# Swapping side chains on a minibinder for a bacterial radical SAM protein

The target is a bacterial radical SAM protein, or possibly one domain of it.

Target sequence: MDTLTINWHITEACNFQCKYCFAKWTRHDQKEILHMPSKVGLLLEEISQLPSLLDFKVLRLNLVGGEIFLYPKPLLHILQEAKARNMHLSAITNGSLLNQCLNELIATYFETIGFSVDSLNATTNTAIGRGVKRKAMDIAQIKADISSIRACNPQIQLKINNGKFLKCSPLSIEVWQSTIKNFKHF

Starting binder: MSEEEFARETMRQFRERVVSYVRLLQRQGYRILSIDERAKRADLGDGGLELLPKAKINVAPEPPR

Folding the sequences together gives this model.
């Protein structure tokens, strides 16, 4: 095995309310670590040690969640810290918040980026609820953003995802929750 | 212990648990496909330090050989 893939759910917040998206929904106000630069650094440092400890040569950090482009400044910090640790970067996005600045950021940092595929058909997206405040995704704008990204980085892999980012393996095991709660009884 | 010291120790223990579970799964004849990371909580508002790292280790059976 050459590549270890870490799917990091950086936020549960999303600007869409899709009828079938299971990853986003509670707009629960939890303190997410993406807003805490020092904790981001600690997490990425620990993740960066996993490949050698598990006999992998390369680490791919795949950024997922609700919508990763909701918080551009925290995202940039994550990308900088990950690249400093030689992580290969990928992401999944609905594409609705992209602009020239974010397109350049994508072209600079990501090797692969996936777009939620049902979002490329405006009529279908309206029917399935992919949109903000009754506004369907602007397919023409997303195609323009894709072209801009490829112009800046011709090597980038652009993929269409059909809403199944985290593949269901036949088997998975959840690791323990917080050890900090147990630690405070020390 | 400072907030940063608690967070560092929590992340270190998280890494150790992930490695332990991966090794257990490998001994059971599985290979690792990916790890889903969901560390997303630090409870700094009420004086307590609470960090909830969570991972889901996705596996498949190792091909026979």

Every structure and binding outcome here is predicted by computer, not measured.

## Trial 1: A55N/N58K

A55N/N58K underperforms in silico against the reference, the best design so far, which for now is the starting binder. Binder A55 pairs its backbone with target V175, while binder N58 only grazes target S169, L171 and S172. The variant cannot be placed reliably, so contacts do not reveal which swap hurts.

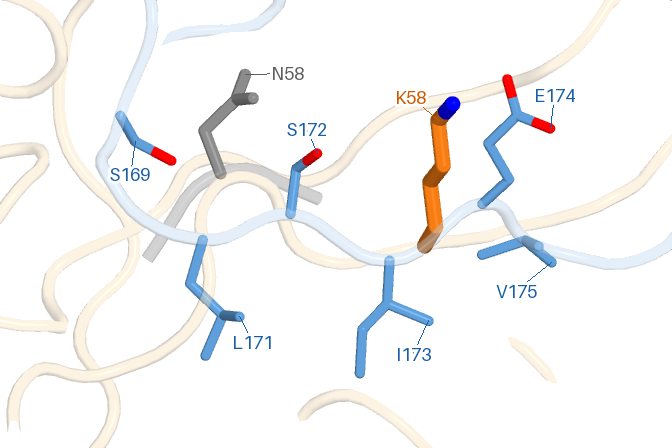
N58K overlaid on the reference pose near target S169, L171 and S172, with the old side chain gray, the new one orange and target residues blue. Throughout, dashed lines are the polar contacts of just the one model drawn; the discussion ignores those that don't recur across predictions.

## Trial 2: R8I/V59G

With R8I/V59G, predicted affinity is far lower. Binder R8 rests on target L42, and binder V59 holds target L171 through both side-chain packing and backbone pairing. Glycine has no side chain to pack and tends to loosen strands. That could explain the loss, but the new pose is uncertain and R8I may contribute.

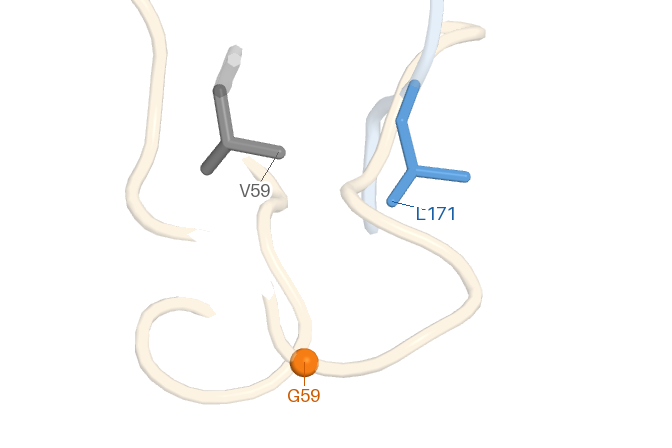
V59G overlaid on the reference pose beside target L171.

## Trial 3: F6I

F6I leaves predicted affinity about the same. The binder's F6 ring lies against target F183, whereas isoleucine finds no steady partner, and binder V18 also loses target V175. Neither contact seems essential here, and the reference keeps F6.

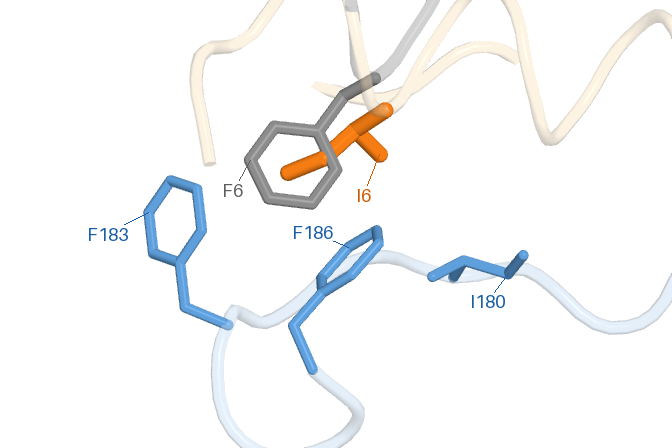
F6I near target I180, F183 and F186.

## Trial 4: I35Y/L52S

The I35Y/L52S variant underperforms in silico. Binder I35 pairs its backbone with target T5 and N7 and nestles against target L4 and I6; binder L52 only brushes target K181. Tyrosine may be too bulky for isoleucine's place, though without a dependable pose or separate swaps, that remains a guess.

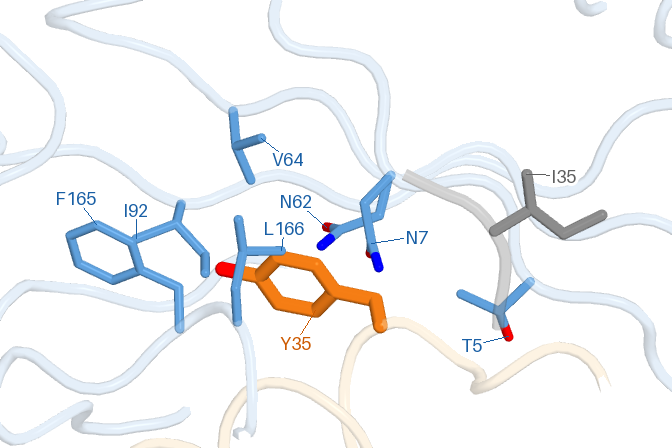
I35Y overlaid on the reference pose near target T5, N7, V64 and F165.

## Trial 5: R23E/E37D

Predicted affinity is much lower for R23E/E37D. Binder R23 forms a salt bridge with target D55 and a hydrogen bond to the backbone of target L53. Binder E37 pairs with the target strand and reaches target W8 and L43. No reliable pose emerges, but glutamate at 23 would plausibly repel D55, and the shorter aspartate at 37 generally suits strands poorly.

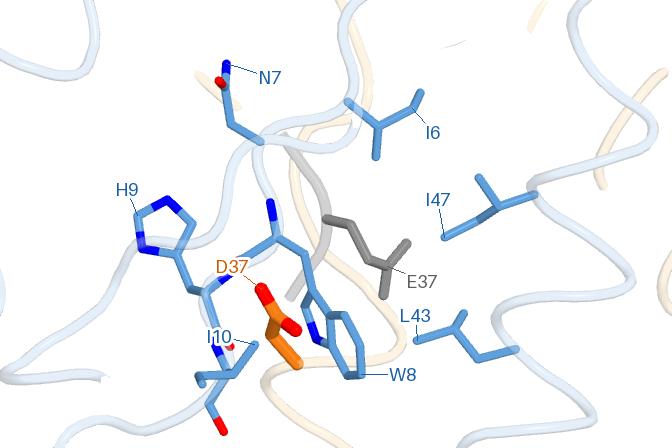
E37D overlaid on the reference pose near target N7, W8, H9 and L43.

## Trial 6: A7S/V59I

A7S/V59I underperforms the reference in silico. Binder A7 sits against target K39, and binder V59 against target L171. One swap adds only a hydroxyl and the other a methyl group, yet the variant's placement becomes uncertain. The contacts do not say why.

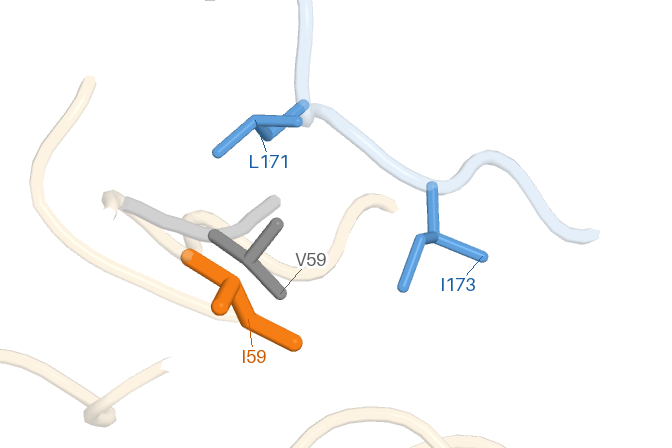
V59I near target L171 and I173.

## Trial 7: M11L/G48M

M11L/G48M outperforms the reference in silico by a wide margin. On the binder helix, M11 touches target L43 and E46, while its leucine replacement lies against target L42 and L43, a more uniformly hydrophobic match. Binder position 48 has no steady target contact before or after. Elsewhere, binder E37 moves from target W8 and L43 to I6 and I47, and binder A39 gains target I33.

Leucine may fit better, and replacing glycine may stiffen the binder's second strand, but the effects cannot be separated. Both swaps enter the reference.

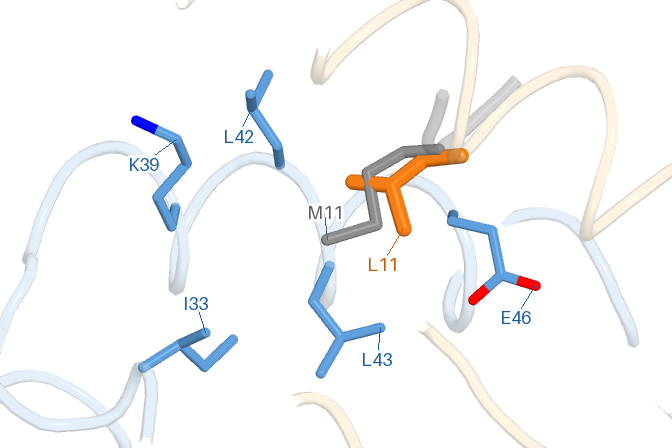
M11L near target L42, L43 and E46.

## Trial 8: E4D

Predicted affinity hardly moves with E4D. Binder E4 only skims target L42; aspartate settles against it, adding a hydrogen bond to target S38 and a salt bridge with target K39. Such polar bonds may barely repay the cost of shedding water. The swap is not kept.

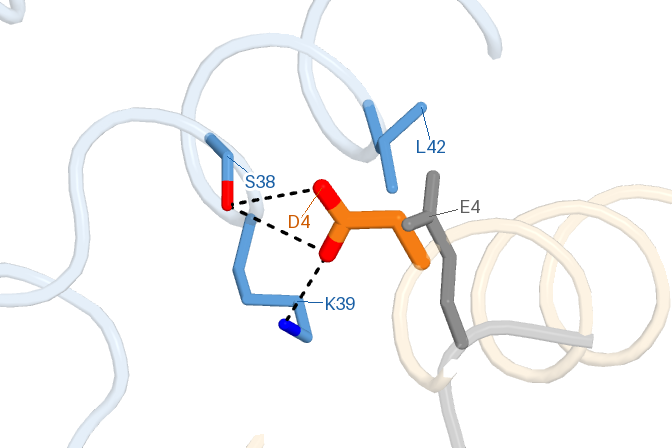
E4D near target S38, K39 and L42.

## Trial 9: Q13V

Q13V roughly matches the reference in silico. Binder Q13, on the helix, hydrogen-bonds to target Q177, while valine makes no lasting target contact. The bond appears dispensable, although a new contact between binder D36 and target H9 may compensate. Q13 stays.

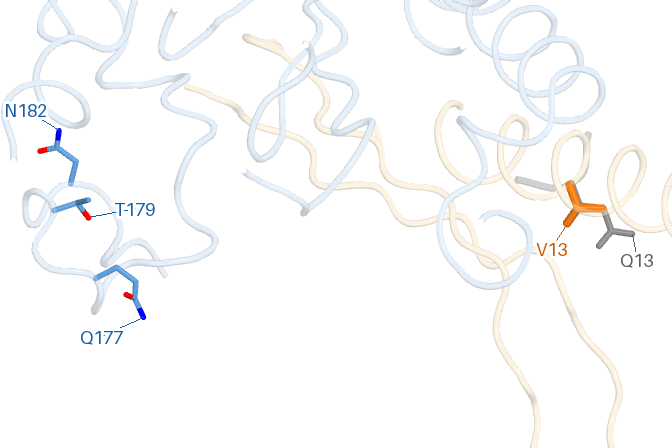
Q13V near target Q177, T179 and N182.

## Trial 10: Q13Y/E50I

Q13Y/E50I gives far lower predicted affinity. In the reference, binder Q13 bonds to target Q177, and binder E50 hydrogen-bonds to target S178 while leaning on I180. The variant has no trustworthy pose. Since valine is tolerated at 13, tyrosine's bulk or lost polarity at 50 seems a likelier cause than the missing Q177 bond.

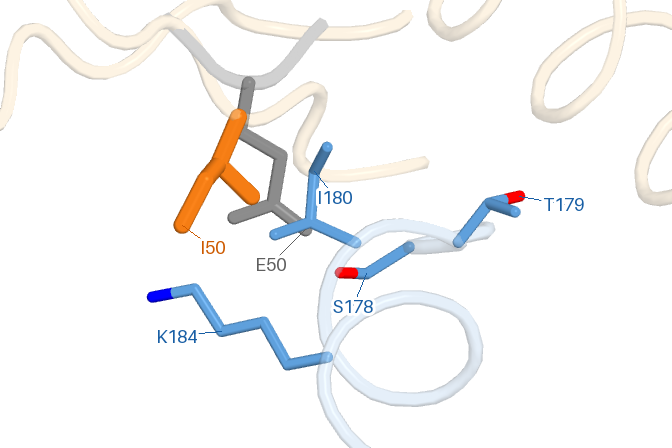
E50I overlaid on the reference pose near target S178, T179 and I180.

## Trial 11: E9P/L52V

In silico, E9P/L52V underperforms heavily. Binder position 9 has no steady target contact in either form, and position 52 only grazes target Q177 in both. Yet the pose shifts, and binder R41 loses its backbone pairing with target K31. Proline lacks the amide hydrogen a helix needs, so it may distort the binder, though L52V is not ruled out.

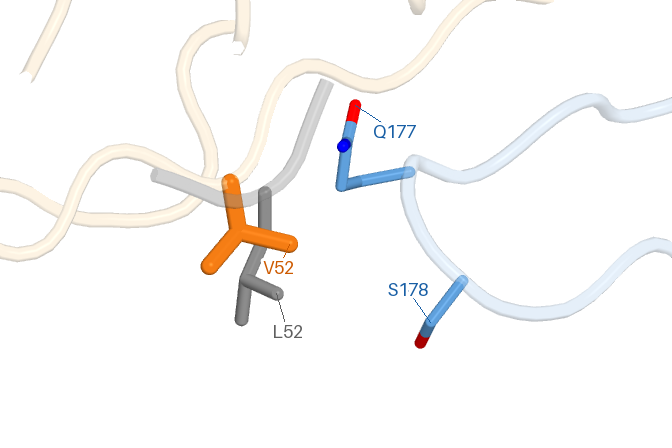
L52V near target Q177 and S178.

## Trial 12: Y21L/L25F

For Y21L/L25F, predicted affinity is much lower. Binder Y21 and L25, one helical turn apart, cover target V175 and I173 respectively. The variant cannot be positioned with confidence. Both replacements are hydrophobic, which suggests that shape matters here as well as greasiness.

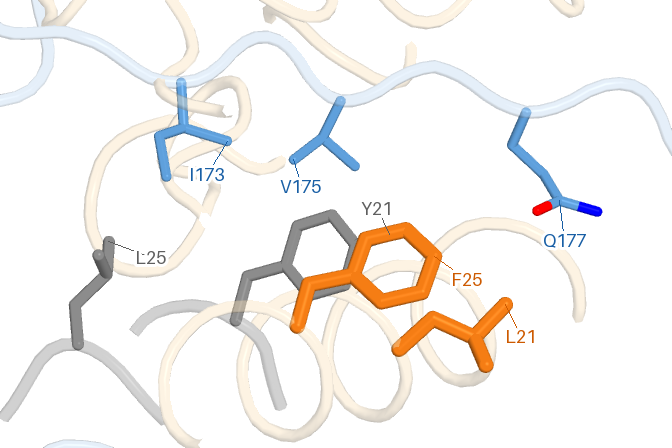
Y21L/L25F overlaid on the reference pose near target I173, V175 and Q177.

## Trial 13: S34D

Predicted affinity is higher with S34D. Serine on the binder's first strand touches target T5; aspartate keeps that contact and adds a hydrogen bond to target N7. Binder D36 also gains a hydrogen bond to target H9, and binder R12 meets target E46, although binder E37 loses target I6 and I47.

A carboxylate is a good acceptor for asparagine's amide, so a better polar network along the paired strands is a plausible cause. S34D joins the reference.

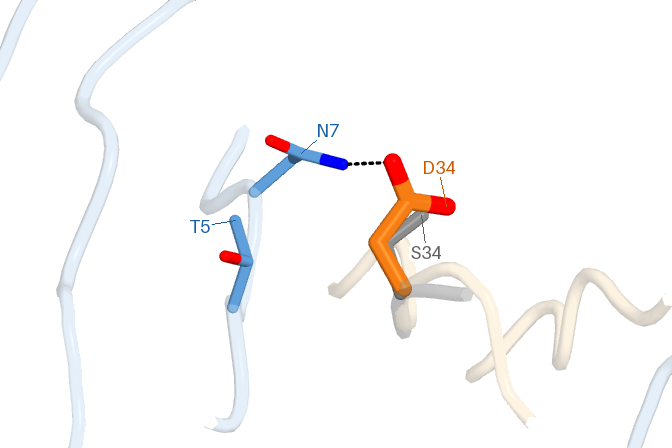
S34D near target T5 and N7.

## Trial 14: A7Q

A7Q underperforms sharply in silico. Binder A7 fits against target K39, whereas the longer glutamine makes only glancing contact with target K39 and L42. Binder E3 also stops packing against K39, and binder R12 leaves target E46. The helix probably passes too close to the target here to accommodate a long side chain.

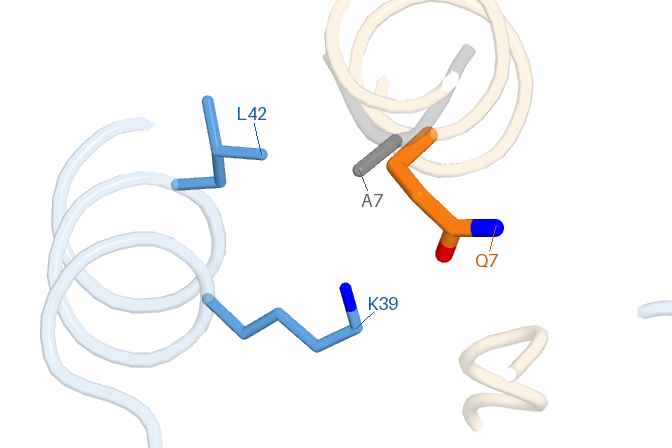
A7Q near target K39 and L42.

## Trial 15: E37I/R41V

The E37I/R41V pair outperforms the reference in silico. At binder position 37, isoleucine preserves backbone pairing with target N7 and H9 and trades target W8 for I6 and I47. At binder position 41, valine retains the contacts with target K31, M36 and K39 while removing a positive charge close to K39.

Hydrophobic packing, relief of repulsion and the strand preference of both new residues could all contribute. Both swaps are carried forward.

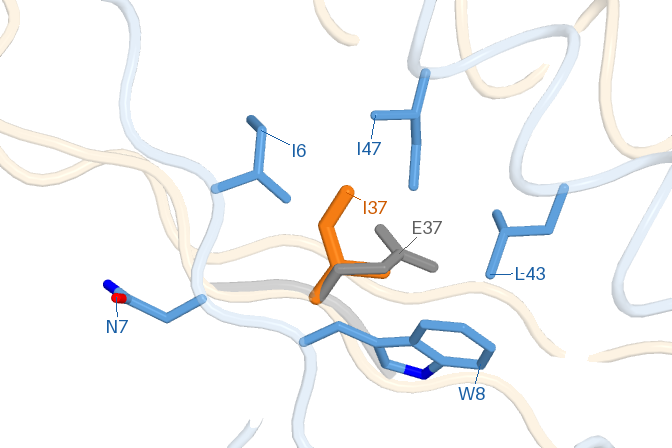
E37I near target I6, W8 and I47.

## Trial 16: E50N

E50N performs about as well as the reference in silico. Binder E50 hydrogen-bonds to target S178 and touches I180; asparagine transfers both interactions to target T179. One polar contact seems to substitute for another, so the negative charge looks unnecessary. The reference is unchanged.

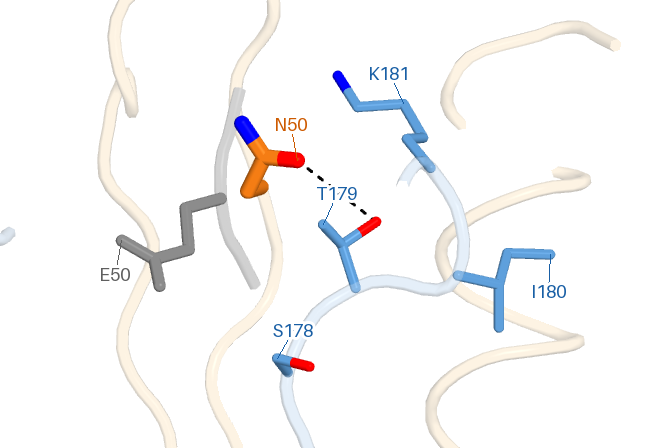
E50N near target S178, T179 and I180.

## Trial 17: L11K/E50Q

L11K/E50Q has lower predicted affinity. Binder L11 covers target L42 and L43, and binder E50 meets target S178 and I180, but neither replacement holds a steady contact. The pose shifts, and binder E3 loses its salt bridge with target K39. Placing charged lysine at a hydrophobic patch is a likely cost, though E50Q may share the blame.

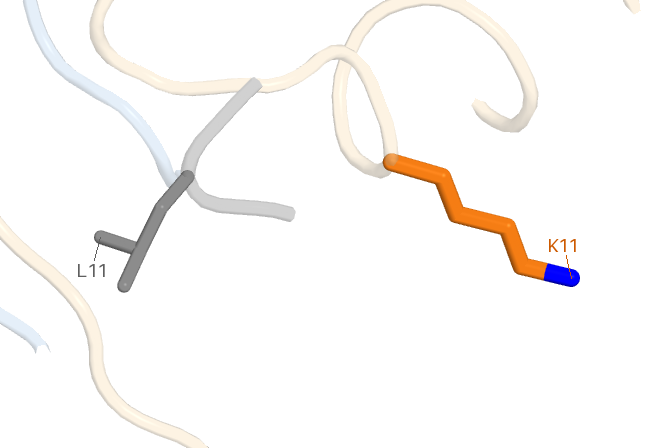
L11K with the old binder overlaid on the new pose and no target residue close enough to draw.

## The resulting design: M11L/S34D/E37I/R41V/G48M

The best design comes from trial 15, with a confidently modelled interface and far higher predicted affinity than the starting binder.

Final binder: MSEEEFARETLRQFRERVVSYVRLLQRQGYRILDIDIRAKVADLGDGMLELLPKAKINVAPEPPR

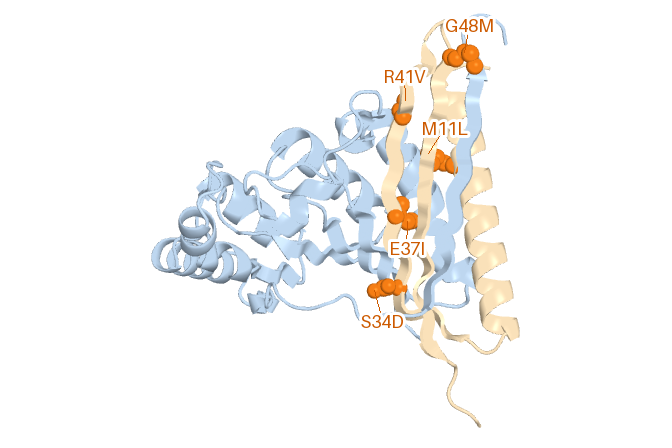
The final complex, with the target pale blue, the binder pale orange and the changed side chains as orange spheres.

## What this target wants from a binder

The predictions favor two binder strands that pair with the target's backbone, one along target T5 to H9 and the other along target L171 to F183. On the first, they favor aspartate at 34 near target N7, and isoleucine at 37 together with valine at 41. On the second, methionine at 48, tested only alongside L11, lies against target I180 and N182 in the final model. Binder position 50 accepts either glutamate or asparagine.

On the binder helix, the predictions favor a small alanine at 7 and leucine at 11 against target L42 and L43. Binder Y21, L25, I35 and V59, which cover hydrophobic target residues, and R23, opposite target D55, look worth keeping, although the evidence comes from paired swaps with uncertain poses. Binder positions 4, 6 and 13 each tolerate a swap without gain.

The clearest thing to avoid is glutamine at binder position 7. Paired swaps also caution against proline in the helix, glycine at 59, lysine at 11 and an acid facing target D55.